Side-chain requirements for an antibody Fv against an Alteribacter thioredoxin

The target is the thiol reductase thioredoxin of Alteribacter, with the sequence: MIKQNRRTVVFVHTAMCGTCRLAERFLTIVEPMFENVTVVKADISFFPALAGEHKIESVPCVLYFIDGNRVDRQYAVHSVSYLYDTFSRFTTAKEDHT

The starting binder is an antibody Fv, with the sequences: VH: QVQLQQSGPELVRPGASVKMSCKASGYDITDFLIHWVKQRPGQALEWIGMIFPDKSVPTLNQKFRGKATLNVDKSSNTAYMQLSSLTSEDSAVYYCARDDGILDYWGQGTTLTVSS VL: DIQMTQSPASLSASVGETVTITCRASENIDDFLTWYQQKQGKSPQLLVYNANNLAEGVPSRFSGSGSGTQFSLKINSLQPEDFGGYFCQHDFRLPFTFGGGTKLEVK

Structure prediction before any mutation:
Amino acid sequence: MIKQNRRTVVFVHTAMCGTCRLAERFLTIVEPMFENVTVVKADISFFPALAGEHKIESVPCVLYFIDGNRVDRQYAVHSVSYLYDTFSRFTTAKEDHT
Amino acid sequence: QVQLQQSGPELVRPGASVKMSCKASGYDITDFLIHWVKQRPGQALEWIGMIFPDKSVPTLNQKFRGKATLNVDKSSNTAYMQLSSLTSEDSAVYYCARDDGILDYWGQGTTLTVSS
Amino acid sequence: DIQMTQSPASLSASVGETVTITCRASENIDDFLTWYQQKQGKSPQLLVYNANNLAEGVPSRFSGSGSGTQFSLKINSLQPEDFGGYFCQHDFRLPFTFGGGTKLEVK
Repeated sequence: MIKQNRRTVVFVHTAMCGTCRLAERFLTIVEPMFENVTVVKADISFFPALAGEHKIESVPCVLYFIDGNRVDRQYAVHSVSYLYDTFSRFTTAKEDHT
Repeated sequence: QVQLQQSGPELVRPGASVKMSCKASGYDITDFLIHWVKQRPGQALEWIGMIFPDKSVPTLNQKFRGKATLNVDKSSNTAYMQLSSLTSEDSAVYYCARDDGILDYWGQGTTLTVSS
Repeated sequence: DIQMTQSPASLSASVGETVTITCRASENIDDFLTWYQQKQGKSPQLLVYNANNLAEGVPSRFSGSGSGTQFSLKINSLQPEDFGGYFCQHDFRLPFTFGGGTKLEVK
């Protein structure tokens, strides 16, 4: 039996977000550095339930899912290095119960 | 202050390989990505790829897989690009550029001439 | 790949004229559009990023506009140093691609 862990990163943004453009660019750069990670972009104005469900307090916000379960949430997307390190932990870790 | 100094012009035969360099000064090369760009006369520039020097992780345009290899030597603050199996289509000026959210600093270019 | 179509390929103008160069993306790239200037035999230099933001040191006679698939670079009151090459680039997704360029020549 072969299990396949699906890793999805949801970039939550809005058109009125001044810092979202740079964060989006950083994700575009980092995504191809990792296999089996999919980045999906979500404009919060079209998905307001997402804000309540995941307690999103500001944009940009990056949500990390393993097999549909959120395992992390980040607001500060400071650099390619920061995202790379996060993606490295995300791609080598199983869901963390702590 | 910030400068990218590229290696000098190359004249090579078809089928050979060439390795060109991009030395960063005024900053630590590991702080920003380095992009490589090809410019042939009368044609649009082509993005070859980029390298994340901190982790030595390259990302290539699919068009250049098998043609270009990107590396970095952190101790010399220098990025490298190797081109293999050269043909006349590889004759171009090649630029490196620093990415700090925009491509703000460019090297002066390395001219490669592949002649039979 | 996203194709960037730039027009005109060549443009003749006199000092003091106002010119506009356009760049069309084959699909939506939001505002992920950059303009560069390149003088003959020199490396590219950044002019405009994010479609409409002037890079540091760029004269205010330059302006960028557009979003989605249609973009323009406008140069008001051309100066002698403005003649040369211009091209656009998107950074919306990989691979990044460039427009074919516009050669701005003195009339």

Numbering runs sequentially along each chain and follows no antibody scheme. Nothing here is measured, as both structures and binding effects are computational predictions.

The site is mostly helical. One stretch of the target presents the charged R21, E24 and R25 alongside L22, F26, T28, I29, P32 and M33, and another presents V80, S81, Y84 and D85. At the start, heavy-chain L33, M50, F52 and V57 cover the hydrophobic surface around target I29, M33, V80 and Y84. Heavy-chain D99 and light-chain D91 form salt bridges with target R25, light-chain D31 with target R21, and heavy-chain K55 with target D85. Each variant is built on and compared with the best design so far, called the baseline.

With heavy-chain D54W + light-chain F96L, predicted association is strongly disfavored relative to the baseline. The original residues make only marginal contact, the aspartate with target S81 and the phenylalanine with target R25. The variant cannot be placed reliably on the target, so its contacts offer no explanation.

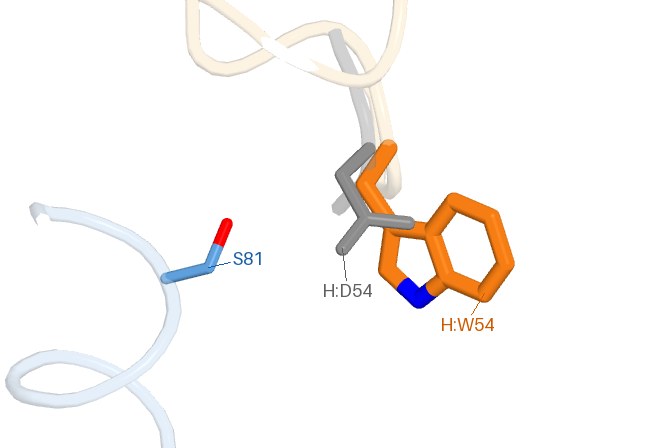
Heavy-chain D54W is overlaid on the earlier pose near target S81, with the old side chain gray, the new one orange and the target residue blue. Only one of the repeated predictions is pictured each time, with dashes for its possible hydrogen bonds; the discussion ignores those that don't recur across predictions.

Heavy-chain V57L + light-chain D91E is predicted to reduce affinity. The leucine keeps the valine's contact with target Y84 but loses M33, while the glutamate retains the salt bridge to target R25. Nearby heavy-chain residues gain some packing, evidently without compensating. Both replacements are a carbon larger and may fit less well, though their effects cannot be separated.

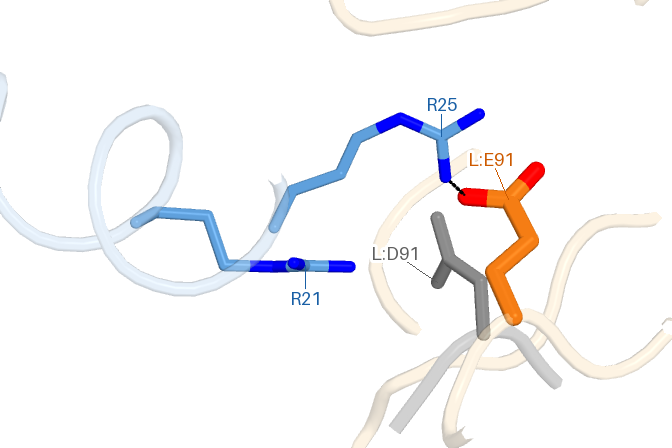
Light-chain D91E is shown with target R21 and R25.

Carrying heavy-chain M50Y + light-chain F32W, the binder forms a modelled interaction that roughly matches the baseline's. The tyrosine lies against target I29, as the methionine does, and adds a hydrogen bond to its backbone. The tryptophan extends aromatic contact from target R21 and E24 to R25. These additions bring no clear advantage, and the starting design remains the baseline.

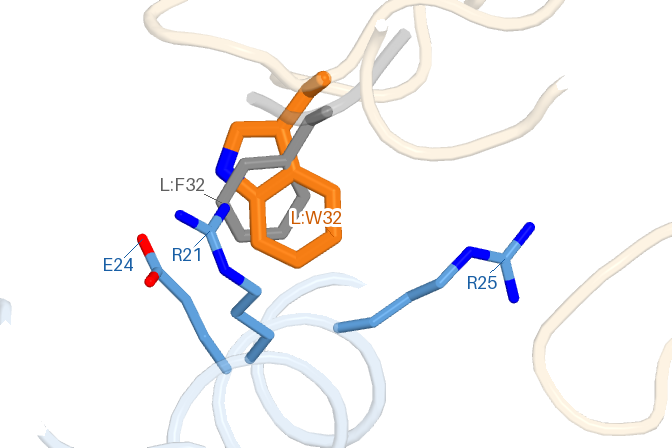
Light-chain F32W is shown with target R21, E24 and R25.

The binder is next changed by heavy-chain V57I + heavy-chain D99Y, and the prediction is a severe impairment of binding. In the baseline, the valine contacts target M33 and Y84, and the aspartate pairs with target R25. No dependable pose emerges for the variant. Removing the charge seems a likelier cause than enlarging the valine, but this is an inference.

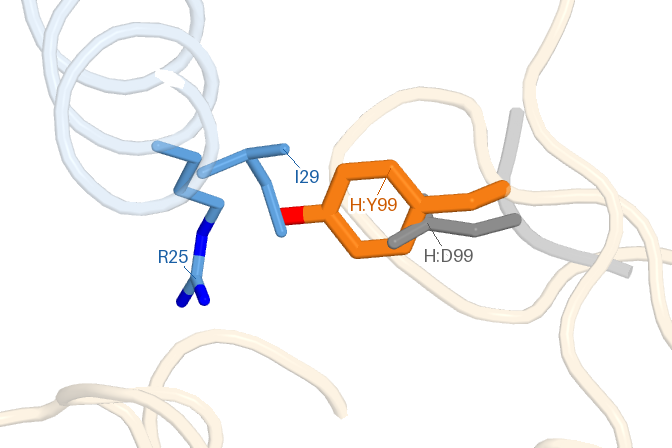
Heavy-chain D99Y is shown with target R25 and I29.

Light-chain F92W + light-chain L94M, both in CDR-L3, strongly disfavors computed binding. The original phenylalanine only grazes target E24 and T28, while the leucine rests on target P32. The variant's placement is uncertain, so the contacts cannot show whether the larger ring or the more flexible methionine is at fault.

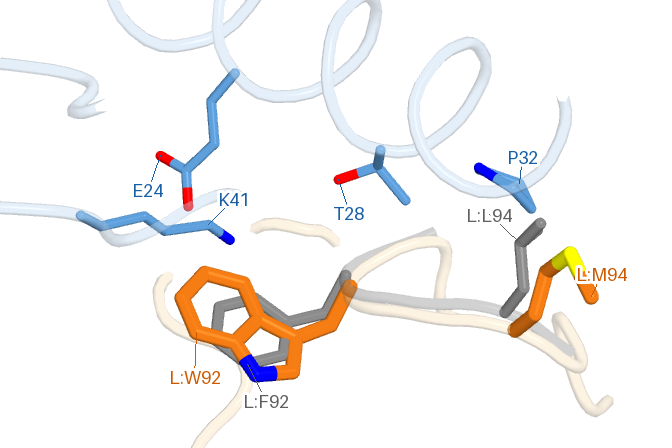
Light-chain F92W + light-chain L94M is overlaid on the earlier pose with target E24, T28, P32 and K41.

The predicted outcome of heavy-chain G101N + light-chain D30K is improved engagement of the target. The aspartate sits close to the like-charged target E24, and lysine turns this presumed repulsion into a salt bridge. In CDR-H3, the glycine's backbone hydrogen bond to target R25 gives way to asparagine packing against L22 and F26, while heavy-chain L33 loses contact with target I29. Either the charge reversal or the new packing could supply the gain, and both mutations enter the baseline.

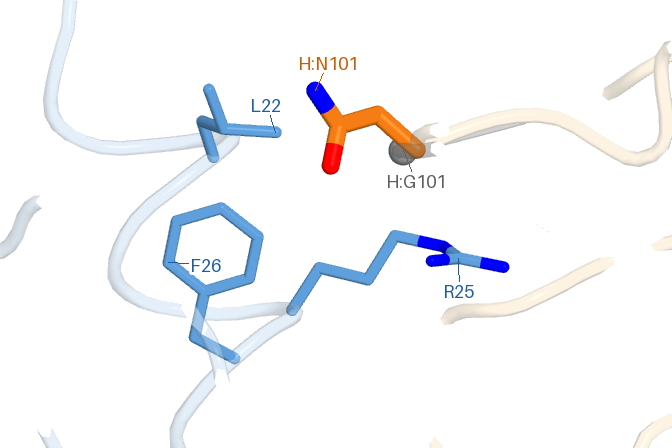
Heavy-chain G101N is shown with target L22, R25 and F26.

For the binder carrying light-chain D91L + light-chain F92S, modelled association is much less favorable than for the new baseline. There, the aspartate bridges both target R21 and R25, whereas leucine can only lie against R25. The serine keeps just a faint contact with target T28, where the phenylalanine also skims E24 and K41. Light-chain N50 loses a hydrogen bond to target R21 as well. Taking a shared counter-charge from two arginines plausibly accounts for much of the loss.

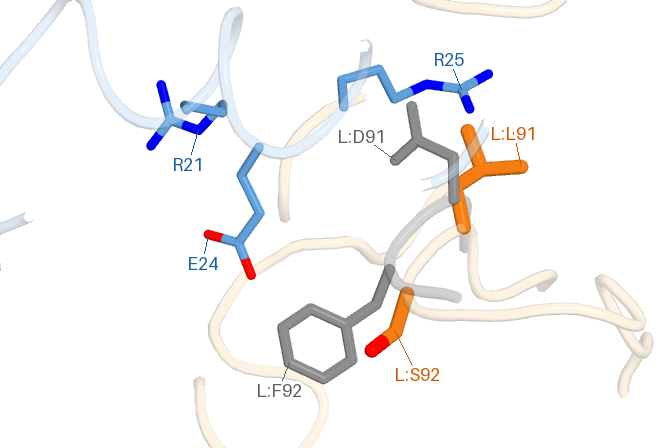
Light-chain D91L + light-chain F92S is shown with target R21, E24 and R25.

Heavy-chain K55S + heavy-chain T59V is predicted to reduce affinity sharply. Serine still touches target Y84 but cannot replace the lysine's salt bridge to D85. Valine keeps the threonine's contact with target P32 and adds M33. The extra hydrophobic contact appears to be a poor exchange for the ion pair.

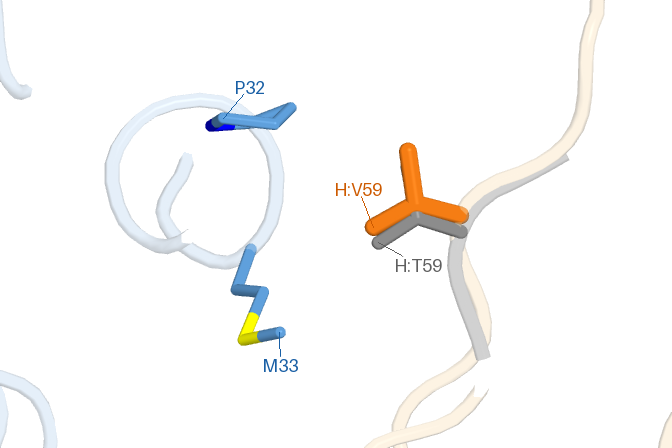
Heavy-chain T59V is shown with target P32 and M33.

Carrying light-chain K30Y + light-chain F32L, the binder is expected to interact far more weakly than the baseline does. The pair removes both the lysine that bridges to target E24 and the ring that lies across target R21 and E24. Either loss could matter, and the modelling settles on no reliable arrangement for the replacements.

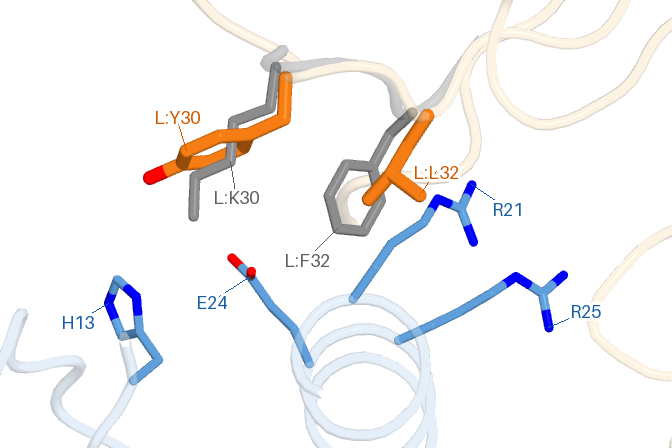
Light-chain K30Y + light-chain F32L is overlaid on the earlier pose with target H13, R21, E24 and R25.

When the binder is changed by heavy-chain D99W + light-chain N50Y, predicted binding is impaired. Tryptophan replaces the salt bridge to target R25 with packing. Tyrosine gives up the asparagine's contacts with target R21, touching L22 and hydrogen-bonding to R25 instead. The pose shifts, costing CDR-H2 contacts with target I29, P32 and M33 and bringing heavy-chain D54 near the like-charged target D85. The bulky rings seem to be accommodated at the expense of the wider interface.

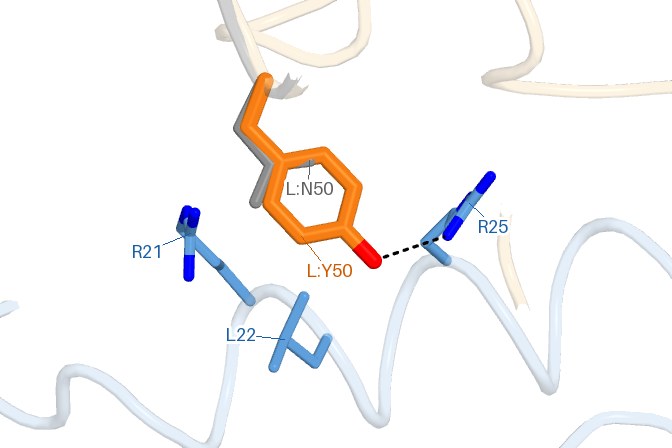
Light-chain N50Y is shown with target R21, L22 and R25, with the old binder laid onto the new pose.

Heavy-chain F52L + light-chain L94V favors binding in the prediction. Leucine retains the phenylalanine's contacts with target M33, V80 and Y84, giving up only S81. Valine barely reaches target T28 and P32, whereas the leucine it replaces rests on P32, but light-chain F96 now settles against target T28 and I29. The smaller side chains may let neighboring residues seat more closely. Both mutations are carried forward.

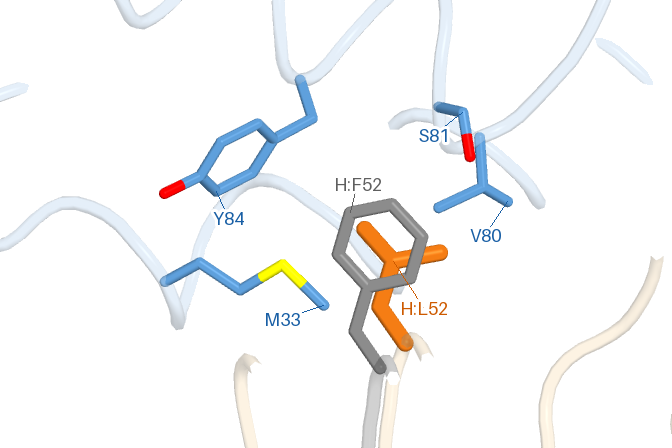
Heavy-chain F52L is shown with target M33, V80, S81 and Y84.

The computed outcome of heavy-chain L52Q + light-chain N50G is a loss of engagement against this updated baseline. Glutamine keeps target Y84 and hydrogen-bonds to S81, but abandons M33 and V80, a patch that probably prefers a nonpolar partner. Glycine, lacking a side chain, forfeits the asparagine's hydrogen bond and most of its contact with target R21. Both changes may contribute.

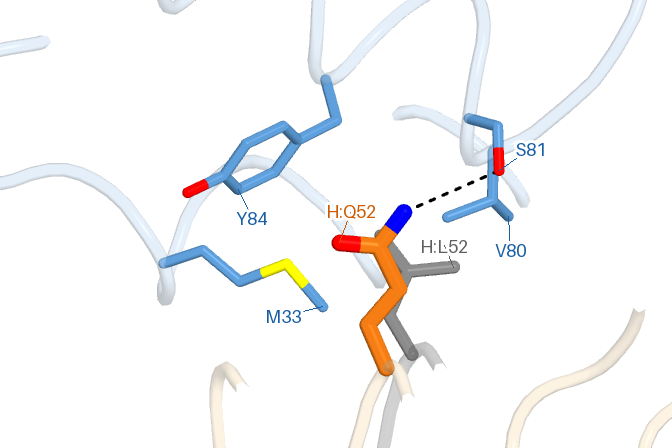
Heavy-chain L52Q is shown with target M33, V80, S81 and Y84.

With heavy-chain D54S + heavy-chain K55R, predicted association is about on par with the baseline. Serine preserves the hydrogen bond that the aspartate now makes to target S81. Arginine, like lysine, lies along target Y84 and pairs with D85. Conserving these interactions probably explains the tolerance, and the baseline is unchanged.

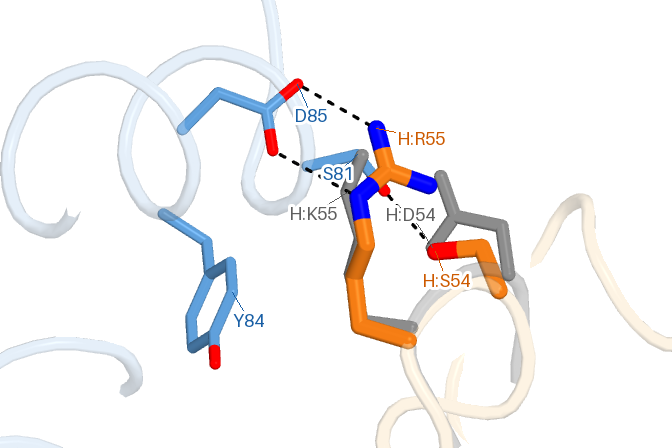
Heavy-chain D54S + heavy-chain K55R is shown with target S81, Y84 and D85.

Heavy-chain D54F + light-chain F96W is predicted to lower affinity. The new phenylalanine loses the aspartate's hydrogen bond and only brushes target S81 and D85. The tryptophan covers target T28 and I29 just as its predecessor does. The missing polar contact is a reasonable explanation, although a cost from the larger light-chain ring cannot be excluded.

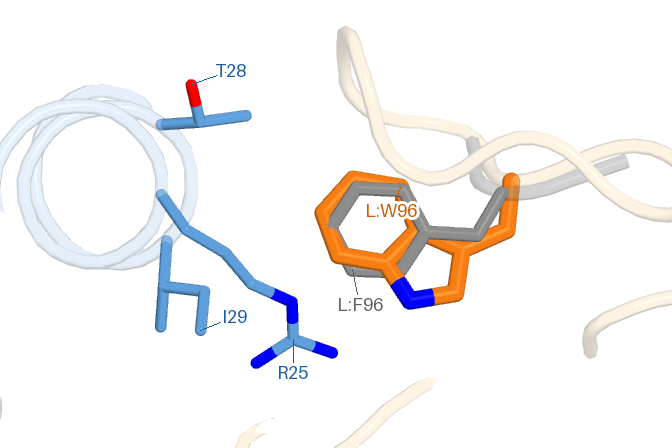
Light-chain F96W is shown with target R25, T28 and I29.

Carrying heavy-chain N101D + light-chain F92H, the binder forms an interaction of about the same computed strength as the baseline's. Aspartate keeps the asparagine's contact with target L22 but loses F26. Histidine replaces the phenylalanine's glancing contacts with a backbone hydrogen bond to target T28. The changes may offset each other or may both be minor, and neither is retained.

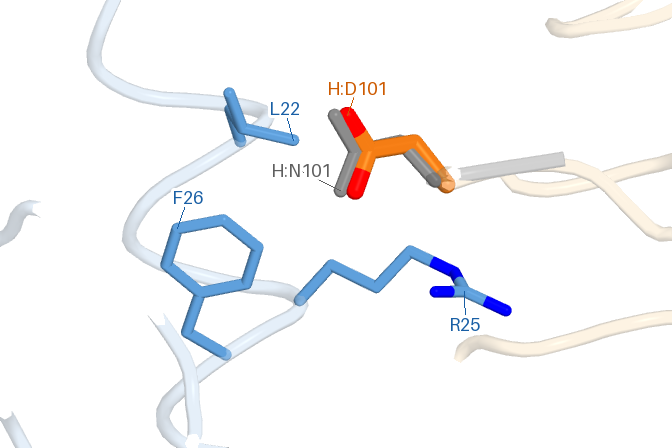
Heavy-chain N101D is shown with target L22, R25 and F26.

Changing the binder by heavy-chain L33G + light-chain D31S greatly impairs predicted binding. The pair removes the leucine lying against target V80 and the aspartate paired with target R21. Glycine could leave a cavity or loosen CDR-H1, but without a trustworthy pose this variant alone does not identify the cause.

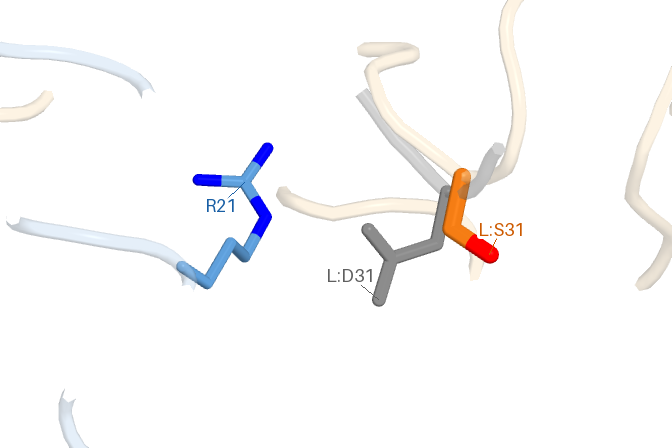
Light-chain D31S is overlaid on the earlier pose with target R21.

Light-chain D31S + light-chain F92T has an essentially neutral influence on modelled binding and is not adopted. Serine loses the salt bridge to target R21 and finds no stable contact, threonine remains peripheral near target T28, and light-chain F32 loses a contact with target R25. This salt bridge therefore appears dispensable, which points to heavy-chain L33G as the likelier source of the preceding loss.

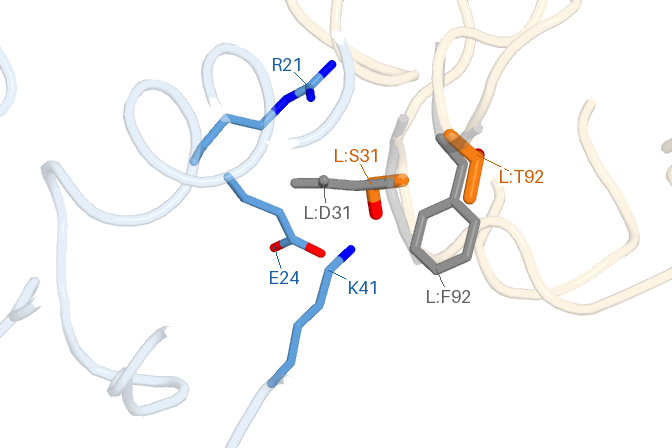
Light-chain D31S + light-chain F92T is shown with target R21, E24 and K41.

The predicted outcome of heavy-chain D99Y + light-chain R93G is a large loss of engagement. Tyrosine contacts target I29 in place of the aspartate's salt bridge to R25, while light-chain position 93 scarcely meets target T28 before or after. Light-chain N50 switches its hydrogen bond from target R21 to R25, and light-chain F96 loses its packing against target T28 and I29. Every variant with an aromatic residue replacing heavy-chain D99 fares worse, suggesting a need for its charge or small size, although each carries a second mutation.

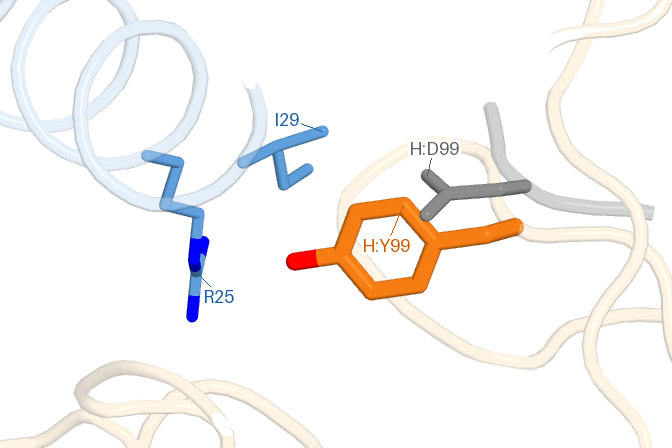
Heavy-chain D99Y is shown with target R25 and I29.

The best design overall carries heavy-chain F52L + heavy-chain G101N + light-chain D30K + light-chain L94V. It is predicted to bind far better than the starting Fv, and its interface is modelled with confidence.

Its sequences are: VH: QVQLQQSGPELVRPGASVKMSCKASGYDITDFLIHWVKQRPGQALEWIGMILPDKSVPTLNQKFRGKATLNVDKSSNTAYMQLSSLTSEDSAVYYCARDDNILDYWGQGTTLTVSS VL: DIQMTQSPASLSASVGETVTITCRASENIKDFLTWYQQKQGKSPQLLVYNANNLAEGVPSRFSGSGSGTQFSLKINSLQPEDFGGYFCQHDFRVPFTFGGGTKLEVK

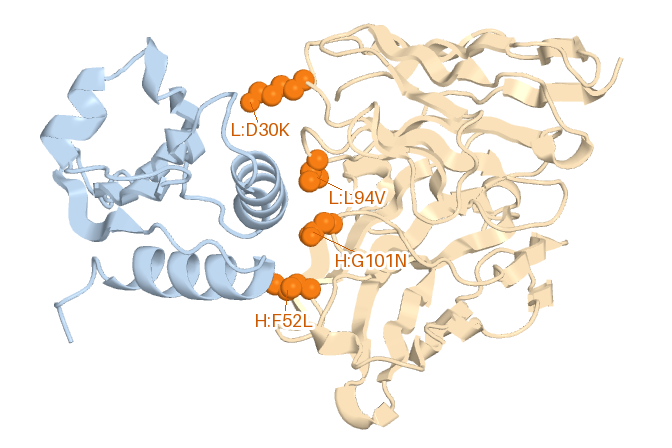
The final complex is shown with the target pale blue, the binder pale orange and the side chains that differ from the start as orange spheres.

Taken together, the predictions favor a binder that complements the target's charges, although paired mutations make each assignment an inference. Aspartates at heavy-chain 99 and light-chain 91 meet target R25, with the latter also reaching R21. Lysine at light-chain 30 answers target E24, and lysine or arginine at heavy-chain 55 answers target D85. An aromatic ring at light-chain 32 and asparagine at light-chain 50 support the contacts around target R21, while a small hydrogen-bonding residue at heavy-chain 54 suits target S81. Light-chain 31 appears more permissive.

On the hydrophobic surface, the predictions favor moderately sized side chains: leucines at heavy-chain 33 and 52 over target V80, valine at heavy-chain 57 against target M33 and Y84, and asparagine at heavy-chain 101 beside target L22 and F26. Light-chain F96 covers target T28 and I29, with a compact valine nearby at light-chain 94. The predictions disfavor replacing the central aspartates with bulky or nonpolar residues, removing the partner of target D85, placing aromatic rings at heavy-chain 54, and exchanging the leucines over target V80 for glycine or a polar side chain.